The target was L-2-amino-thiazoline-4-carboxylic acid hydrolase from Actinomycetes, or possibly one domain of it. Its site was a mostly helical surface where arginines surrounded patches of aliphatic and aromatic side chains.

Target sequence: MPAPGHVPRRRWWRRALVSRYGARGRDLARAVDAEYSVLVAARPPWGEENRALRFHVRQAILPDLAAYRVLSREHGDAAVARAEVRDLMTAQLLPVLRVVGVLDRVGVPFARMRRLTRWLVPRAFPPAGFTIGWSQDDAHGLRFDVTTCFYLRVLRHYGAPELTGVFCYGDQVVYEQMPRSVRFSRSGTLATGAGRCDFLLQPTGPAGRETMTP

Starting minibinder, 65 residues: MRIEDMTDEELLELLRRARRGPNMNGEEFAKYFGSDDDDEDDLEDAEYLVEVFEEAVDKLLKDVD

Computed backbone of the complex, before any changes:
Amino acid sequence: MPAPGHVPRRRWWRRALVSRYGARGRDLARAVDAEYSVLVAARPPWGEENRALRFHVRQAILPDLAAYRVLSREHGDAAVARAEVRDLMTAQLLPVLRVVGVLDRVGVPFARMRRLTRWLVPRAFPPAGFTIGWSQDDAHGLRFDVTTCFYLRVLRHYGAPELTGVFCYGDQVVYEQMPRSVRFSRSGTLATGAGRCDFLLQPTGPAGRETMTP
Amino acid sequence: MRIEDMTDEELLELLRRARRGPNMNGEEFAKYFGSDDDDEDDLEDAEYLVEVFEEAVDKLLKDVD
Repeated sequence: MPAPGHVPRRRWWRRALVSRYGARGRDLARAVDAEYSVLVAARPPWGEENRALRFHVRQAILPDLAAYRVLSREHGDAAVARAEVRDLMTAQLLPVLRVVGVLDRVGVPFARMRRLTRWLVPRAFPPAGFTIGWSQDDAHGLRFDVTTCFYLRVLRHYGAPELTGVFCYGDQVVYEQMPRSVRFSRSGTLATGAGRCDFLLQPTGPAGRETMTP
Repeated sequence: MRIEDMTDEELLELLRRARRGPNMNGEEFAKYFGSDDDDEDDLEDAEYLVEVFEEAVDKLLKDVD
């Protein structure tokens, strides 16, 4: 029989929470799994026919939202819980960070990271959930704006739009692992009330390596 | 062996294999990138990730030539 709607990476959640809370972490992990089951059963129908959006809901958004709700109750403080979920989400990124880090260390050039990003972004963040405008795609940079965001839409539906920034932080953590290939900047996000998420990727050119004389 | 425990050389070989050879199935992908496999409902999502991963690796490594 198929298992009930268990949180993905259930043993990882147990180990992570036991590491942080000792024996109480086992109870918290069971609570995260139970909360996930409730959240996934109540998920909105929009996005289920799209593999990327379904993945975002089931594998990224709802596990962290479940943890956020459980830890908010544990701490009695949503801001503390949000910071802890950010740390836990970052720990879950470790395999991605290892891959992009080794590619950066072996010298994958900006041109390839640019082409990958240009290909990956529409595939991982499809038009059914994200409105993306591309304003630059050349040797000097890749610029794009996100003006609607499926993460924010789903989290608003669950009454937790303040959690959206946790996922925005993930973008920064990933690009920071590639300091030889890419310089990443973003001045605002929809999560922080800006009208867009403004992404800019630039090469780390010779100017970035020049010694500055005082 | 998990990705976080690999040396850079082992990880590079995994990436080259993902480009050169037969595509990984979801169970193979989970051995390297997953935490547990006690949830049988993850196979469709694992296959999705394998498809994205292998295409991404091809795009990153193909430009050398």

Every structure and outcome here was computed, not measured. All swaps were in the binder, and each step was compared with the parent, the best design up to then.

Step 1 was L12I/D38G. L12, in the binder's first helix, lay against target V102 and V106, while loop residue D38 had no lasting contact. Predicted binding was unchanged, and the parent stayed. I12 reached the same valines, which apparently accepted either aliphatic shape, and G38 remained free.

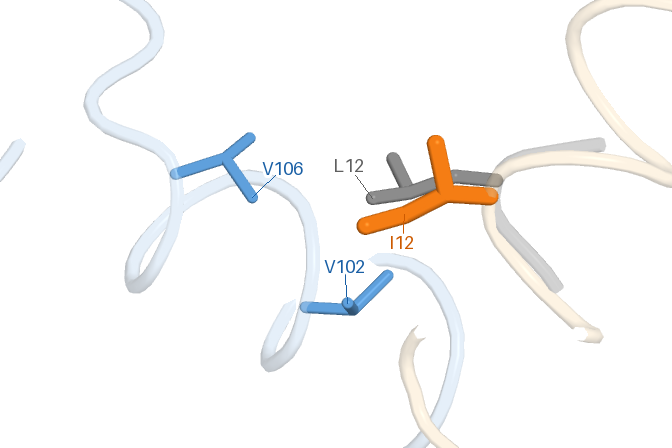
L12I beside target V102 and V106, with the old side chain gray, the new one orange and target residues blue. The close-ups each come from a single predicted structure, whose polar contacts are dashed; the description keeps to bonds found in a majority of the models.

Step 2, M6W/D63L, altered loops near both ends. The M6 backbone hydrogen-bonded to target R98, and D63 grazed target R112. The variant was far less likely to bind, by the model, and was dropped. It had no reliable placement, so contacts could not show whether the bulky tryptophan or the leucine was responsible.

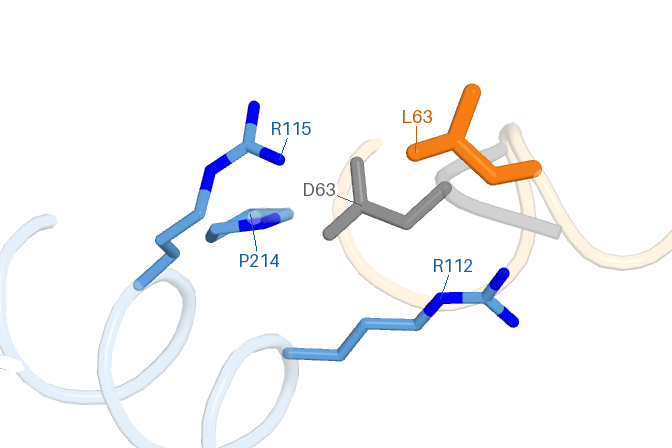
D63L with target R112, R115 and P214.

In step 3, D39Y/V64Q, loop residue D39 had only brushed target H6, and V64 had rested on target R112. The variant was predicted to bind about as well and was set aside. Y39 found no steady partner and Q64 only skimmed R112, suggesting that neither original contact mattered much.

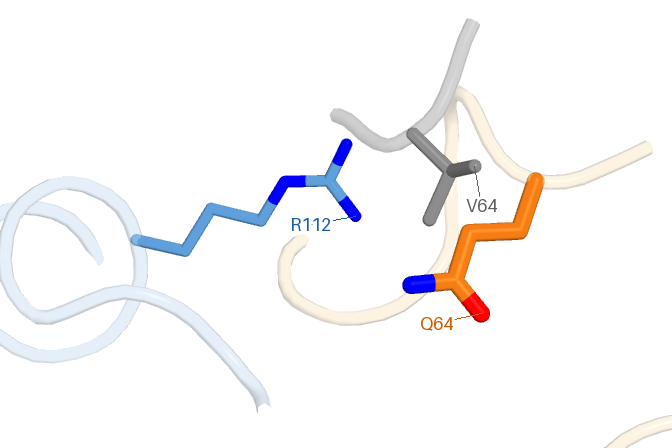
V64Q near target R112, with the old binder overlaid on the new pose.

Step 4 was D8R/K59D/V64L. D8, in the first helix, formed salt bridges with target R98 and R105 and touched V102. K59, in the third helix, lay on target W119, and V64 on target R112. Predicted binding was sharply reduced, with no dependable pose, and the parent stayed. Placing arginine among arginines probably turned attraction into repulsion, though the other swaps may have contributed.

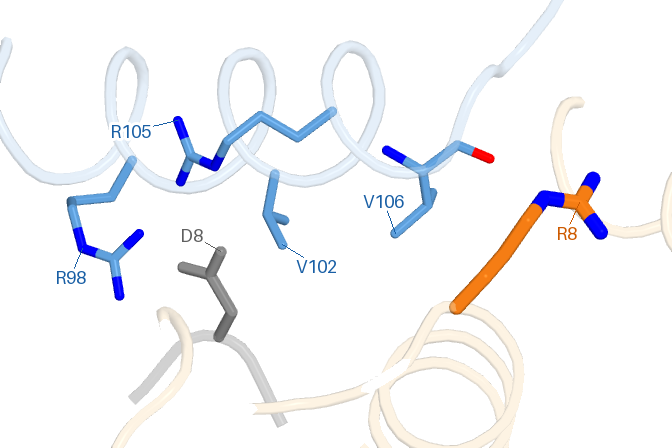
D8R among target R98, V102, R105 and V106, with the variant overlaid on the parent's pose.

Step 5, L49I/E55Q, changed third-helix residues that sat on target F55 and W119, respectively. The variant was expected to be an equally strong binder and was not kept. I49 touched target A52 as well as F55, and Q55 stayed on W119, so its charge seemed dispensable. Nearby, binder D45 gained a salt bridge to target R58 while binder E44 lost one to R54.

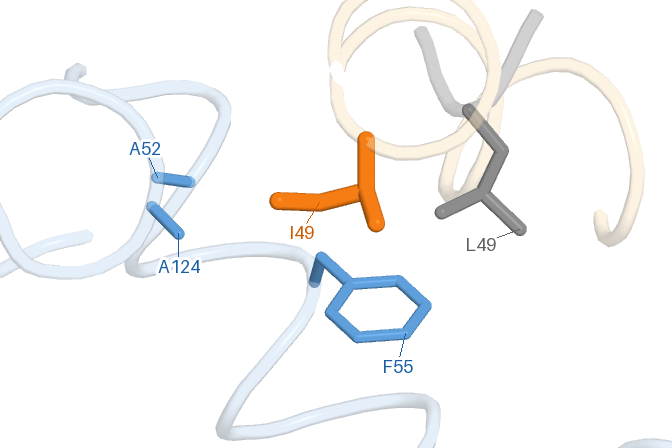
L49I with target A52, F55 and A124.

Step 6 combined P22E/A30M/V52I. Loop residue P22 and second-helix A30 had no steady target contact, and V52, in the third helix, just reached target W119 and L120. Predicted binding held level, so the parent remained. The new residues were similarly placed, with I52 still at the margin of that hydrophobic patch.

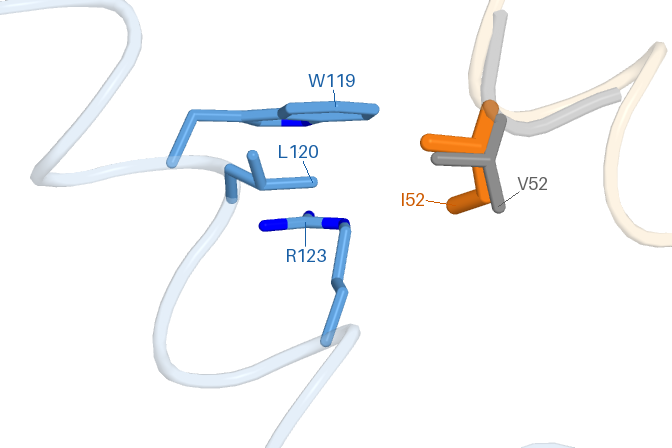
V52I near target W119, L120 and R123.

In step 7, S35D/K59Y, loop residue S35 had leaned on target R9 and K59 on target W119. The variant was about as likely to bind, by the model, and was not adopted. D35 hydrogen-bonded to the backbone of target W12, and Y59 spread across target R115, L116 and W119. The added contacts brought no evident benefit.

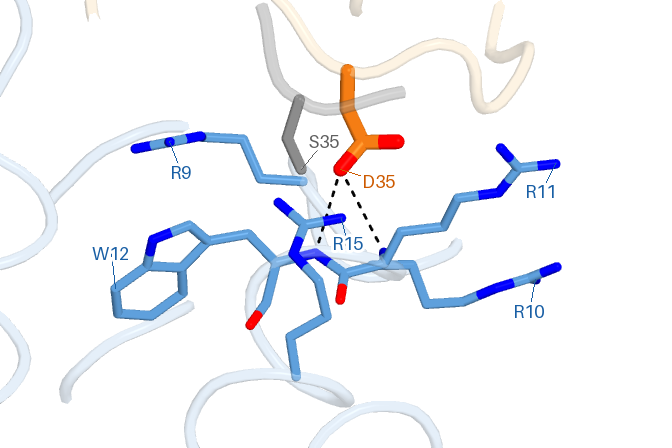
S35D with target R9, R10, R11, W12 and R15.

Step 8 was L12K/K59D, replacing the leucine on target V102 and V106 and the lysine on target W119. The variant was expected to be a much weaker binder and was discarded. No trustworthy pose emerged. A charge against the valines would plausibly be costly, but K59D also appeared in step 4 and could have caused both losses.

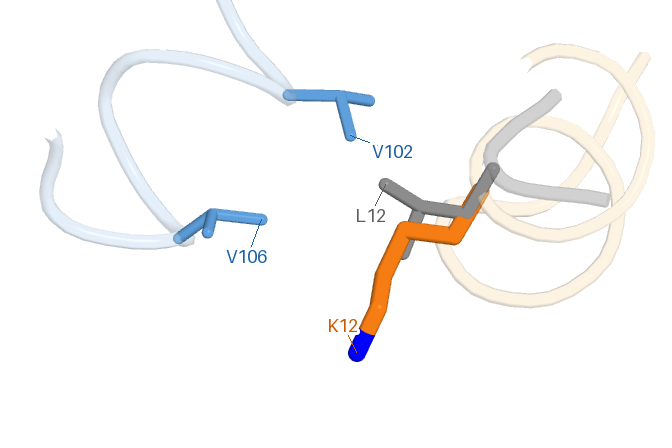
L12K beside target V102 and V106.

Step 9 was D36Q/Y48I/A56S. Loop residue D36 paired with target R15. In the third helix, Y48 covered target R51, A52 and F55, while A56 grazed target L116 and W119. Predicted binding was essentially unchanged, and the parent stood. Q36 gave up the salt bridge, I48 held target R51 and F55, and S56 settled on target L116. New packing by binder V52, K59 and L60 may have offset the losses.

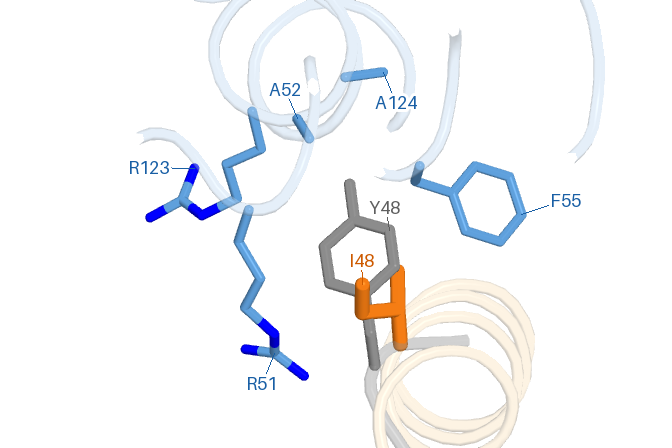
Y48I with target R51, A52, F55, R123 and A124.

Step 10, L49I/D63Q, returned to the leucine on target F55 and the aspartate at the edge of target R112. The variant was predicted to bind no better or worse and was left behind. I49 touched target A52, F55 and A124, and Q63 lay against R112. Position 63 evidently did not need its charge.

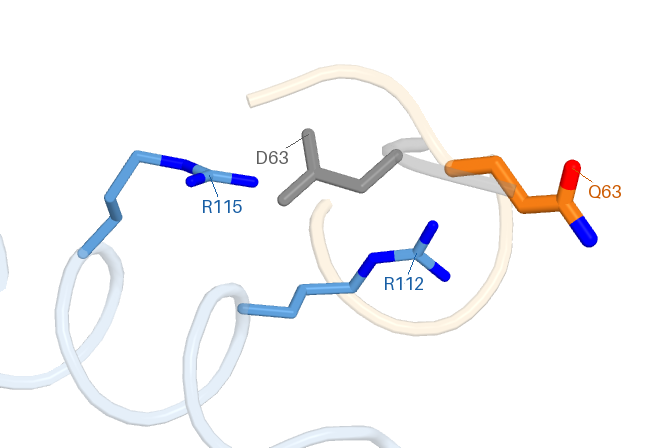
D63Q near target R112 and R115.

Step 11 was D8W/D63Q/V64E. D8 bridged target R98 and R105, D63 skimmed target R112, and V64 rested on it. By the model, the variant was much less likely to bind, and it was rejected. Its placement was unreliable. Since D63Q had been tolerated, losing the D8 salt bridges again was the likeliest cause, although V64E could not be excluded.

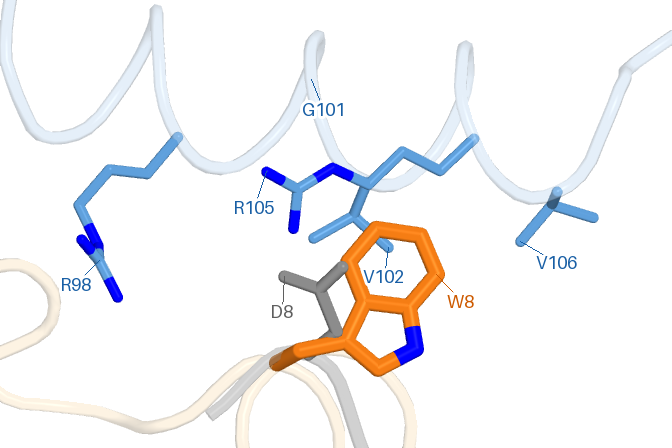
D8W among target R98, G101, V102, R105 and V106.

In step 12, S35I/D39S/D42T, S35 had touched target R9, D39 had brushed target H6, and D42, early in the third helix, had grazed target Q59. Predicted binding was improved, and this became the parent. The new side chains did little directly: I35 skimmed target R9, T42 skimmed target P8 and Q59, and S39 was free. However, binder D41 and E44 now engaged target R58, and binder I3 reached target V99. Removing crowded acids may have let the remaining ones settle better.

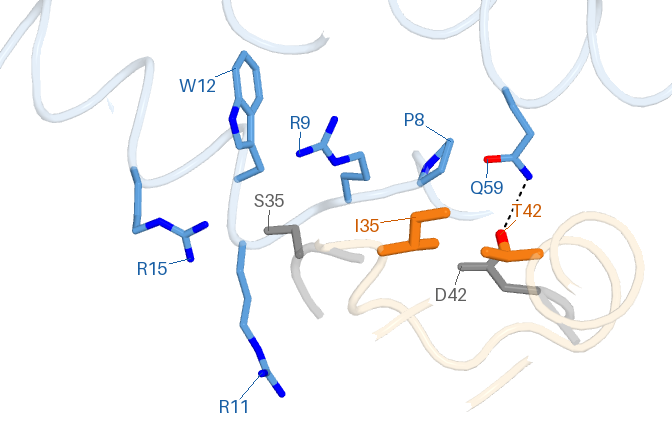
D42T and S35I with target P8, R9, R11, W12, R15 and Q59.

Step 13 was L11I/V52L. L11, in the first helix, lay on target R98, V99 and V102, and in this parent V52 touched target R123. The variant was expected to be a stronger binder and was carried forward. I11 kept the same partners, L52 packed against target W119, and binder F33 reached target V99. Leucine may have fitted the tryptophan better than valine or isoleucine did, though neither swap was tested alone.

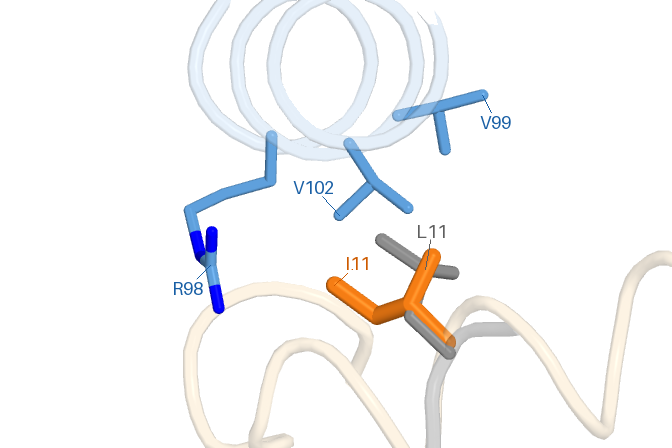
L11I against target R98, V99 and V102.

Step 14 was D38P/D41E. D38 had no steady partner, while D41, in the third helix, lay against target R58 in a salt bridge. The variant was predicted to bind better and became the parent. E41 paired with both target R43 and R58 and added a backbone hydrogen bond with R58, while binder D36 paired with target R11. Glutamate's longer reach probably helped, and P38, though still free, may have stiffened the loop.

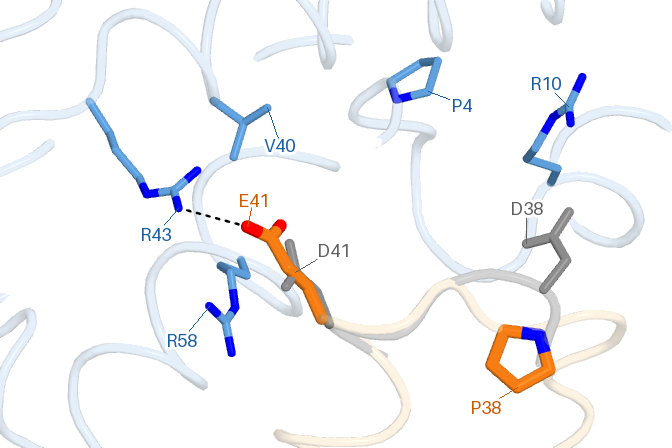
D41E and D38P with target P4, R10, V40, R43 and R58.

Step 15, L49G/K59A, shortened the residues on target F55 and W119. Predicted binding stayed about the same, and the swaps were not retained. G49 hardly reached F55, while A59 still touched W119. Neither long side chain seemed essential, though a new salt bridge from binder E4 to target R9 may have compensated.

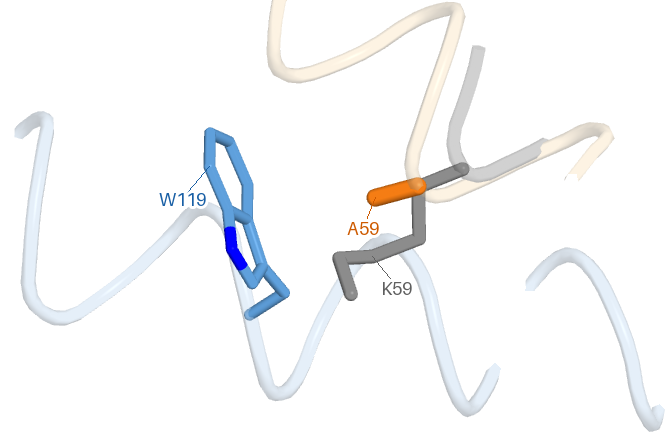
K59A beside target W119.

Step 16 was L43E/L60F, both in the third helix. L43 had no steady target contact, whereas L60 nestled among target L103, V108, R112 and L116, with a backbone hydrogen bond to R112. The variant was less likely to bind, by the model, and was dropped. F60 kept that bond but shifted toward target R115 and W119, and binder L15 lost target L103. The ring may have been too large for leucine's niche, or E43, still free, may have unsettled the binder's fold.

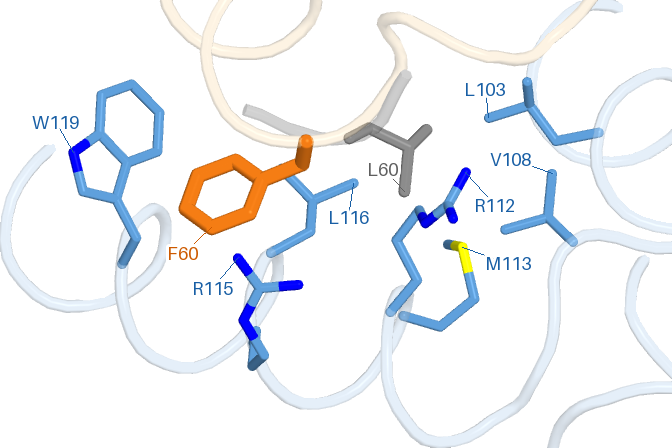
L60F with target L103, V108, R112, M113, R115, L116 and W119.

Step 17, E55D/K59A, trimmed residues that both lay on target W119. The variant was expected to be a comparable binder, and the parent stayed. D55 held the contact and A59 lost it, while binder A56 moved onto W119. That ring seemed to accept various neighbors.

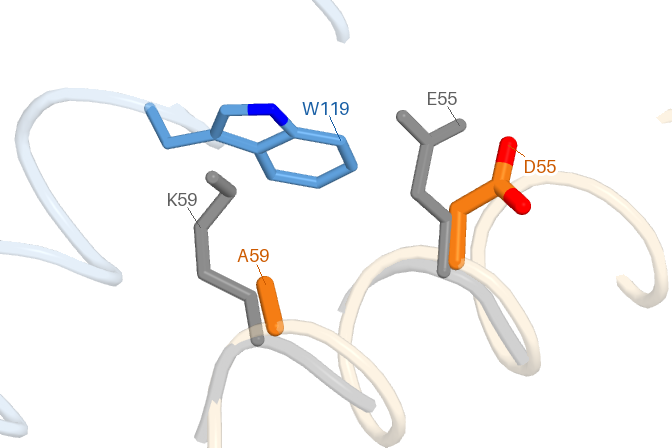
K59A and E55D beside target W119.

Step 18 was E51Q/A56P. In the third helix, E51 formed a salt bridge with target R51, and A56 grazed target L116 and W119. Predicted binding was reduced, and the variant was not kept. Q51 retained only a hydrogen bond to R51. P56 touched W119, but binder L52 and K59 lost it, and binder L60 lost target L103. Proline probably distorted the helix, and the missing charge may have added to the cost.

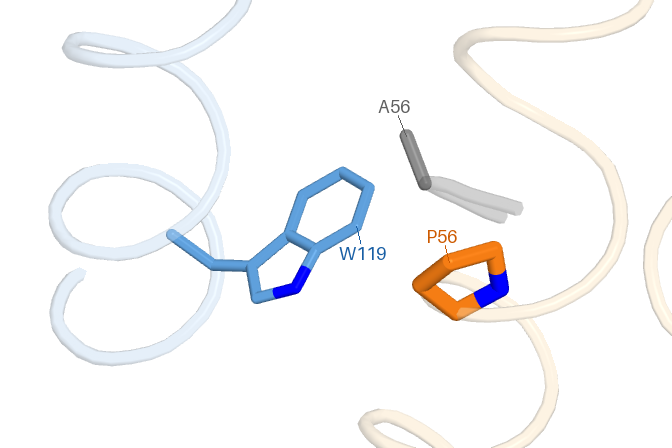
A56P near target W119, with the old binder overlaid on the new pose.

The best design came from step 14 and carried L11I/S35I/D38P/D39S/D41E/D42T/V52L. It was predicted to bind far better than the start, with a confidently modelled interface.

Final sequence: MRIEDMTDEEILELLRRARRGPNMNGEEFAKYFGIDDPSEETLEDAEYLVELFEEAVDKLLKDVD

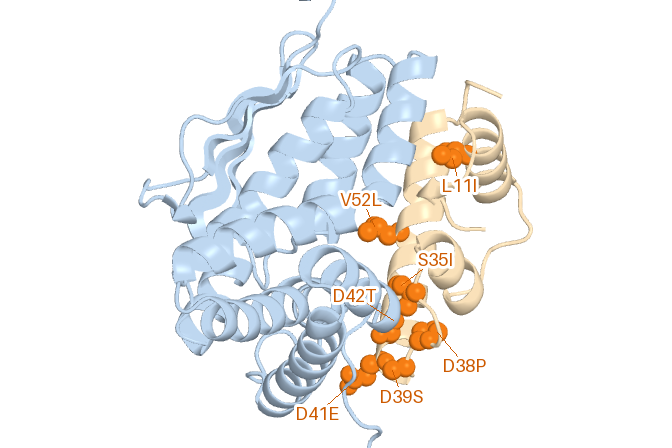
The final complex, with the target pale blue, the binder pale orange and side chains that differ from the start as orange spheres.

The predictions favored acids placed within reach of the target's arginines: binder D8 at R98 and R105, E41 at R43 and R58, E44 and D45 around R58, and E51 at R51. They also favored medium aliphatic side chains on the hydrophobic patches: binder I11, L12 and L15 along target V99, V102, L103 and V106, L52 on target W119 and L120, and L60 between target L103, V108 and L116. Binder Y48 covered target F55, although isoleucine also served there. Positions 49, 55 and 59 were fairly forgiving, and acids at 38, 39 and 42 were dispensable.

The predictions argued against replacing D8, putting a charge at 12 or aspartate at 59, adding bulk at 6 or 60, and placing proline within the third helix. Each warning came from combined swaps, so the individual blame remained an inference.